# Reading a nanobody interface on YhbY, one substitution at a time

The surface in question is a patch of helix and loop on YhbY, a ribosome assembly RNA-binding protein from Syntrophobacteraceae. The helices contribute K36, Y40, S43, L44, H46, H73 and H74. Beside them lie the T47-L48-D49 loop with V51 nearby, and a proline-rich stretch from P131 to P136. It is a mixed surface: greasy spots, several histidines, one exposed acid (D49) and many backbone groups able to hydrogen-bond.

No laboratory binding data went into what follows; the structures and every effect described are computed.

Target, YhbY: MREARNGRSKGPWWQEGVDLSTLAWEPRPSGELTGKQRGYLKSLAHTLDPVVHIGQEGVTAAVVSEIRKQLLHHELIKVKWLGLSGEDGPKKAQARDLARTVGAHFVQLVGHMVVLYRAPDAGALEEGRAPKIPLPSAS

Starting nanobody: EVQLVESGGGLVQAGGSLRLSCAASGSISSANGVGWYRQAPGKQRVVVASIASDGDTYYSNSVKGRFTISRDNAKNTVYLQMNSLKPEDTAVYYCWLLSKSGNAYWGQGTQVTVSS

This is the structural model for those sequences.
């Protein structure tokens, strides 16, 4: 594995300072967002302010921890990732990898903005916490 | 901090109409979304209609063509015109706002009951 002090490559994008074993945060969202659900979230996210910025050091443990905190508070967030580089396909793959790492659905990538969504965990819902952004029904 | 207060609910016969209003204590013009959700007994709260920041509207399939969402930014008020009401529209209707910073706000809800 190449270390960050040897310069950065296009992947993996979470090298220095990230312990992936501690990122096995459960539960990951089950299932995929439907097209209707994703479209609804995209519409709401269009002018959201980013609440997390990924800087020159890339995806660090601190960044992952902050993204998780913001997902717990807001459910739908926008992350500004200026270091995200490459063609549109590879960029989207990196954004999807970020979503998987932080335990969120990938909603959209527009330029350097990654939109992520995570509903309340099943335990929180059973304890009476309502979703802040209930989605259109899957059916 | 935004407070939302719904009004206009009540009992109405099938085929009738109601207009719901939601007064916001803060500006709705900068919100990322405003709208209406509803919750029938024993069901999850589901989106009925919403307006995104760019003016784009969403309607659930069950209400499309019968309900119209609108807003008056000067009055900080969101409306839901509900026509051709059916018994399956019976629910508590909640006003909802998503702020530009991603905070969600809910009203207390207003009961709509549609009798056959």

Residue numbers simply count along each chain, so they won't match the usual antibody schemes.

In the starting model, N32 (CDR1) and K100 (CDR3) met the T47-D49 loop. W96 and L98 (CDR3) covered L44 and I133, while G102 used its backbone to hydrogen-bond H74. A52, S53 and Y58 (CDR2) sat over S43, T47, Y40 and P136. Framework residues Y37, V47 and W106 leaned on Y40 and the prolines.

## CDR1 and CDR3 around the T47-D49 loop

The first mutant combined N32S, N103S and A104P. Predicted affinity flag: FLAT, so the parent sequence stayed as it was. N32 had hydrogen-bonded T47 and the backbone of L44, and had packed against T47 and L48; S32 kept only the T47 bond. S103 was as marginal near H74 as N103 had been, and P104 still packed against K132. K100 also lost its side-chain bond to the T47 backbone. Serine is smaller than asparagine, which probably explains the thinner CDR1 contact, but the contacts don't say why the ranking held level.

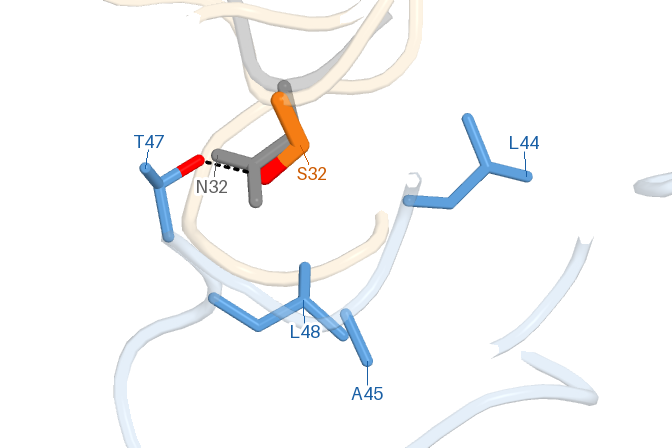
Close-up of N32S, with the old side chain in gray, the new one in orange and target residues L44, A45, T47 and L48 in blue. Dashes in these pictures mark polar contacts in a single prediction; only those that persist from model to model count as bonds in the text.

Next came K100L alone. From what the model says, K100L likely diminishes binding, and by a large margin, so K100 was kept. The lysine side chain had hydrogen-bonded the T47 backbone and packed against D49. Leucine did neither, leaving just the backbone-to-backbone bond with D49, and N32 lost its bond to the L44 backbone as well. A plausible reason is that leucine has no charge to offer an acidic neighbor.

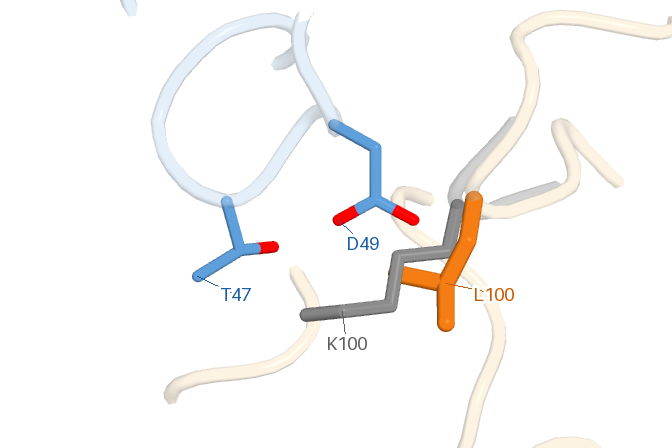
Close-up of K100L beside target residues T47 and D49.

The third mutant carried N32G, L98G and S101K. Annotation for the binder: N32G, L98G and S101K together make it bind the target much worse, by prediction. It was dropped. The parent's N32 made the contacts described above, L98 packed against I133, and S101 only grazed L48, V51 and H74. The model couldn't place this mutant reliably, so there are no new contacts to read. Two side chains were stripped away and a charged one was added, and nothing here separates their effects.

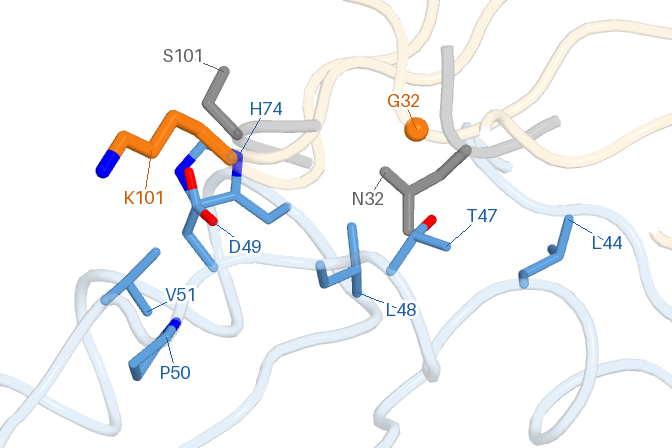
Close-up of N32G and S101K near target residues L44, T47, L48, D49, P50, V51 and H74.

## W96 between L44 and K132

W96M tested the start of CDR3. Predicted affinity flag: DOWN, and far down; the tryptophan stayed. W96 had packed against L44 and hydrogen-bonded the K132 backbone. M96 held no lasting contact with the target. Nearby, Y37 lost its bond to the P134 backbone, A52 its packing on S43 and Y58 its packing on P136. New hydrogen bonds from N32 to the L48 backbone and from D54 to H46 did not make up for this in the ranking. Methionine lacks both the aromatic ring and the ring nitrogen of tryptophan, which likely accounts for the lost contacts.

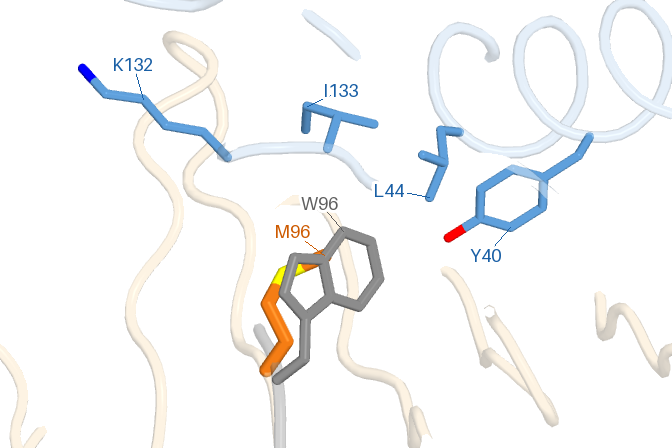
Close-up of W96M with target residues Y40, L44, K132 and I133.

W96V asked the same question with a smaller side chain. From what the model says, W96V likely diminishes binding, again severely, and the parent sequence was unchanged. This time there was no dependable bound model, so it can't be said what V96 would touch. Valine is much smaller than tryptophan and can't hydrogen-bond through its side chain, so the inference from W96M carries over.

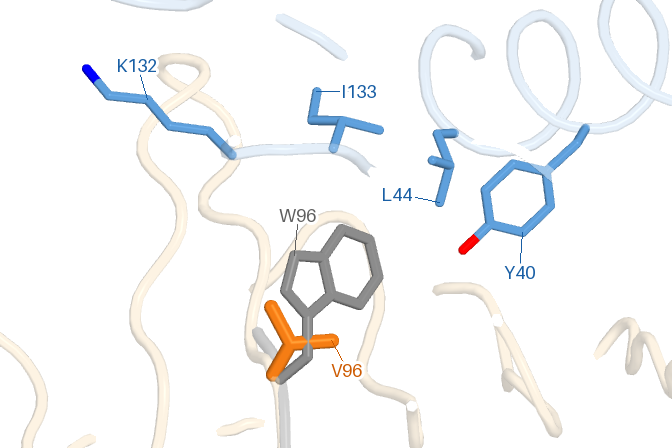
Close-up of W96V, laid onto the earlier design's pose, with target residues Y40, L44, K132 and I133.

## K100 facing D49, and its neighbors

K100Y put an aromatic ring where the lysine had been. Annotation for the binder: K100Y makes it bind the target worse, according to the model, though the drop was smaller than for K100L. It was not kept. Y100 packed against T47 and preserved the backbone bond with D49, but the side-chain bond to the T47 backbone and the packing on D49 were gone. Like leucine, tyrosine gives up the positive charge near D49, and that may be the cost.

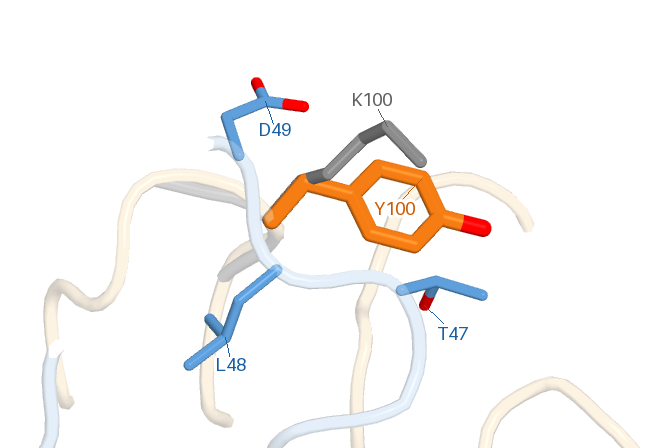
Close-up of K100Y with target residues T47, L48 and D49.

Another mutant combined N32G, S53A and S101Y. Predicted affinity flag: FLAT, and the parent sequence carried on. G32 was left with only faint contact to S43, L44 and T47. A53 replaced a hydrogen bond to T47 with packing on the same residue, and Y101 packed against D49, which S101 had not. K100 lost its side-chain bond to the T47 backbone and its packing on D49. New packing from the larger Y101 may have offset the losses, but the substitutions were never separated.

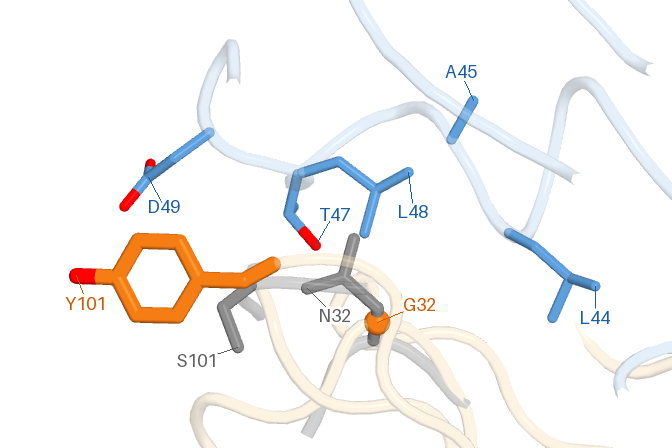
Close-up of N32G and S101Y with target residues L44, A45, T47, L48 and D49.

Then came N32K, S50L and G102N together. From what the model says, this combination likely diminishes binding by a wide margin, so none of it was retained. In the parent, N32 held the T47 region, S50 just reached Y40, and the G102 backbone hydrogen-bonded H74. The mutant had no trustworthy pose, so which contacts failed is unknown. All three new side chains are larger than the old ones, and crowding is a possible cause.

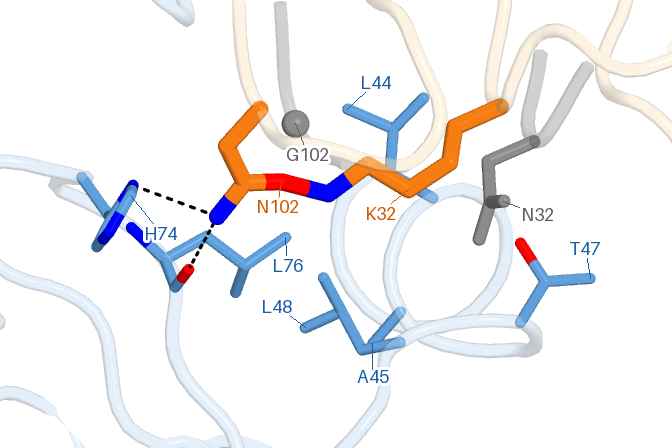
Close-up of N32K and G102N with target residues L44, A45, T47, L48, H74 and L76.

## From CDR1 to the H74 side of CDR3

G33M sat next to N32. Annotation for the binder: G33M makes it bind the target worse, as modelled, and G33 was restored. G33 had only brushed L44, whereas M33 packed against it, and N32 gained a bond to the L48 backbone. In exchange, A52 lost its packing on S43, S53 its bond to T47, and K100 its bond to the T47 backbone. The bulk of methionine probably disturbed the neighboring loops more than its own contact repaid.

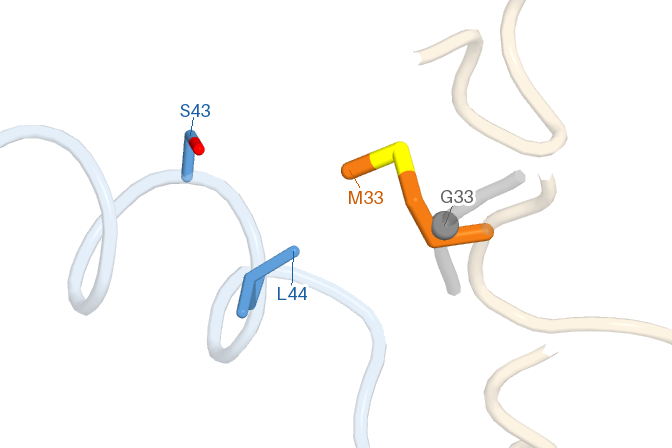
Close-up of G33M with target residues S43 and L44.

The next mutant held N32D, L98I and G102N. Predicted affinity flag: DOWN, by a large step, and the parent sequence stood. The parent contacts at stake were N32 with L44, T47 and L48, L98 with I133, and the G102 backbone with H74. No pose could be trusted, so the contacts can't explain the result or say which substitution mattered.

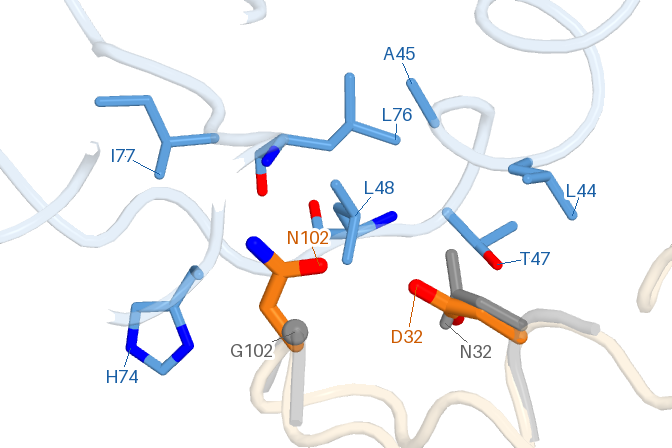
Close-up of N32D and G102N, laid onto the earlier design's pose, with target residues L44, A45, T47, L48, H74, L76 and I77.

L98V tested that leucine alone. From what the model says, L98V likely diminishes binding, and strongly, so leucine remained. L98 had packed against I133; V98 kept no stable contact with the target. K100 also lost its side-chain bond to the T47 backbone and its packing on D49. Valine is shorter than leucine, which fits the lost contact with I133.

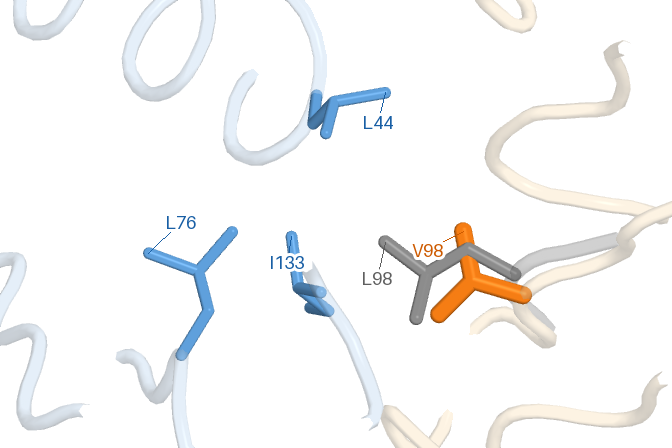
Close-up of L98V with target residues L44, L76 and I133.

G102K tested the glycine alone. Annotation for the binder: G102K makes it bind the target far worse, by the model's reckoning, and it was discarded. K102 packed against L48 and H74, but the backbone bond to H74 disappeared. So did N32's bond to the L44 backbone and both K100 hydrogen bonds, to T47 and D49. Glycine has no side chain, so a long lysine here likely pushed the loop out of its arrangement.

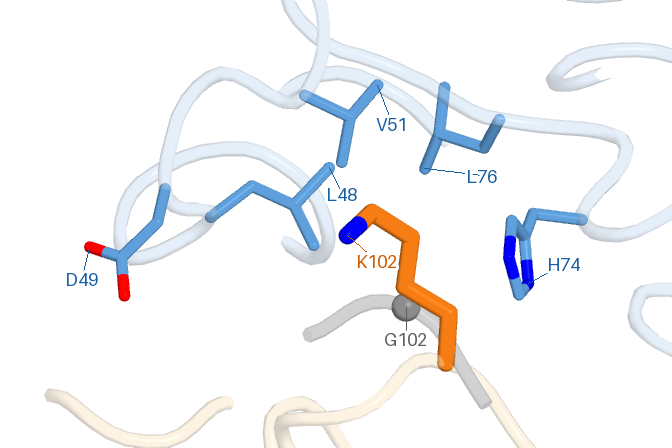
Close-up of G102K with target residues L48, D49, V51, H74 and L76.

## CDR2 and position 100

This mutant joined S53G, D56N and K100R. Predicted affinity flag: UP, a clear gain, and all three became part of the parent sequence. S53 lost its bond to T47, leaving G53 in marginal contact. D56 had hardly met S43, while N56 hydrogen-bonded it, and D54 now packed against H46. R100 gave up the lysine's bond to the T47 backbone but formed a salt bridge with D49 and kept the backbone bond there. Arginine's positive charge suits the acid, though the gain belongs to the trio, since no mutant split them.

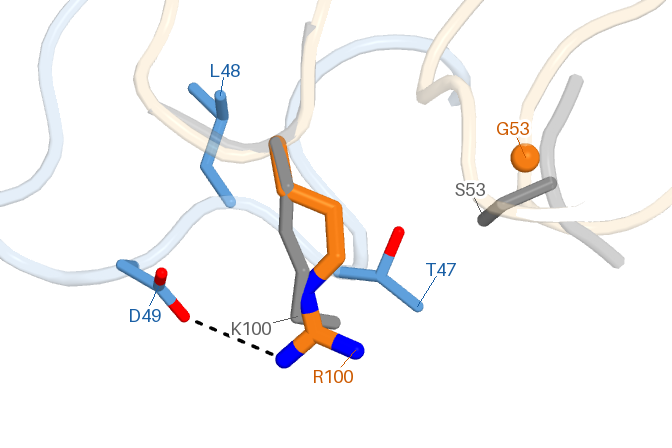
Close-up of K100R and S53G with target residues T47, L48 and D49.

On that new parent, Y58T, R100W and S101A were tried together. From what the model says, they likely diminish binding, heavily, and all three were rejected. Y58 had packed against K36, Y40 and P136, R100 had held D49, and S101 had made only slight contact. The mutant's pose was too uncertain to interpret. It lost an aromatic ring at 58 and a positive charge at 100, either of which could have hurt.

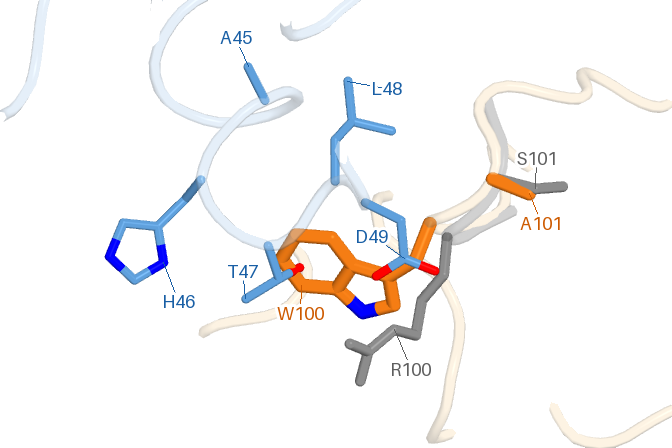
Close-up of R100W and S101A, laid onto the earlier design's pose, with target residues A45, H46, T47, L48 and D49.

## N32 and A52 over the helix

N32S returned, this time alone. Annotation for the binder: N32S makes it bind the target better, in the model's estimate, and S32 joined the parent sequence. S32 kept the hydrogen bond to T47 and the packing on L48, but lost the bond to the L44 backbone and the packing on T47. Meanwhile N103 gained a hydrogen bond to H73. That new bond may help explain the gain, since the contacts of S32 itself were fewer.

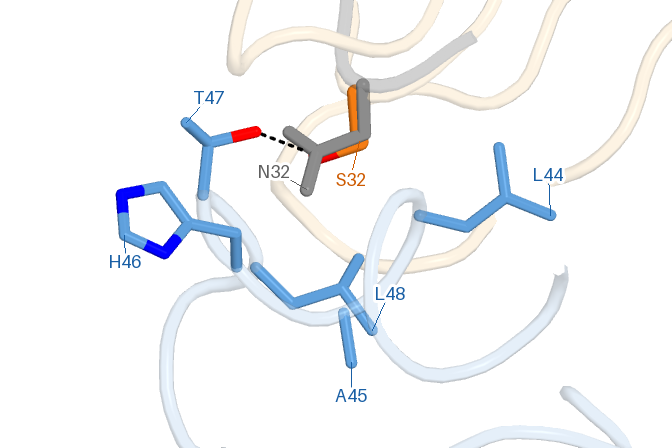
Close-up of N32S with target residues L44, A45, H46, T47 and L48.

Last came A52I. Predicted affinity flag: DOWN, a plain loss, so A52 stayed. I52 kept the packing on S43 and L44 and added Y40. However, D54 lost its packing on S43 and H46, and N56 lost its hydrogen bond to S43. The larger isoleucine probably displaced its CDR2 neighbors.

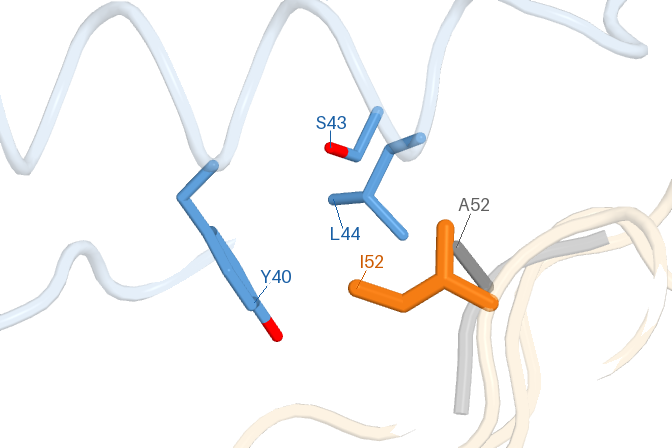
Close-up of A52I with target residues Y40, S43 and L44.

The best design overall was therefore the starting nanobody with N32S, S53G, D56N and K100R, predicted to be far better than the start.

Best design: EVQLVESGGGLVQAGGSLRLSCAASGSISSASGVGWYRQAPGKQRVVVASIAGDGNTYYSNSVKGRFTISRDNAKNTVYLQMNSLKPEDTAVYYCWLLSRSGNAYWGQGTQVTVSS

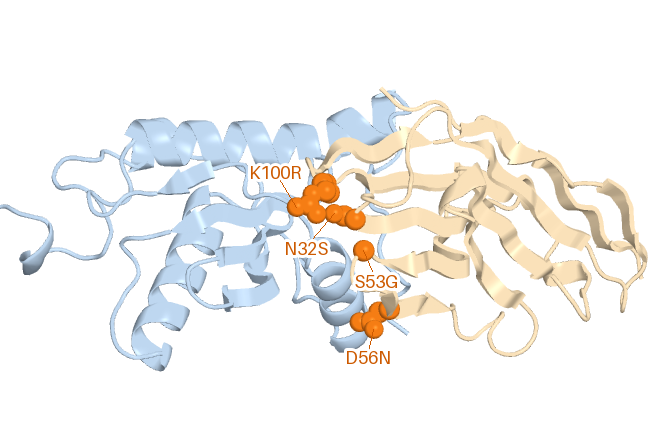
The whole final complex, with the target in pale blue, the binder in pale orange and the side chains that differ from the start as orange spheres.

## What this surface wants from a binder

The predictions favor an aromatic anchor at 96: tryptophan covers L44 and I133 and hydrogen-bonds the K132 backbone, and both smaller replacements fell far behind. They favor leucine at 98, against L44 and I133. Even valine cost a great deal there, while glycine and isoleucine failed only in company.

Opposite D49, position 100 should carry a positive charge. Leucine and tyrosine both lost ground, tryptophan failed within a combination, and arginine did well alongside two CDR2 changes. At 102, keep glycine: lysine alone was very poor, and asparagine appeared only in mutants that failed.

At 32, a small polar serine looks best. Glycine gave mixed results in combinations, and lysine and aspartate appeared only in failures. Positions 33 and 52 favor staying small, because added bulk gained local packing but cost contacts nearby. N56 and D54 seem useful over S43 and H46, although N56 was never tested by itself. Y58 probably deserves its ring, with the same caution. Y37, V47 and W106 contact Y40 and the prolines throughout, but they were never varied, so their importance is untested.

The broad lesson is to judge a substitution by what its neighbors lose as well as by what it touches.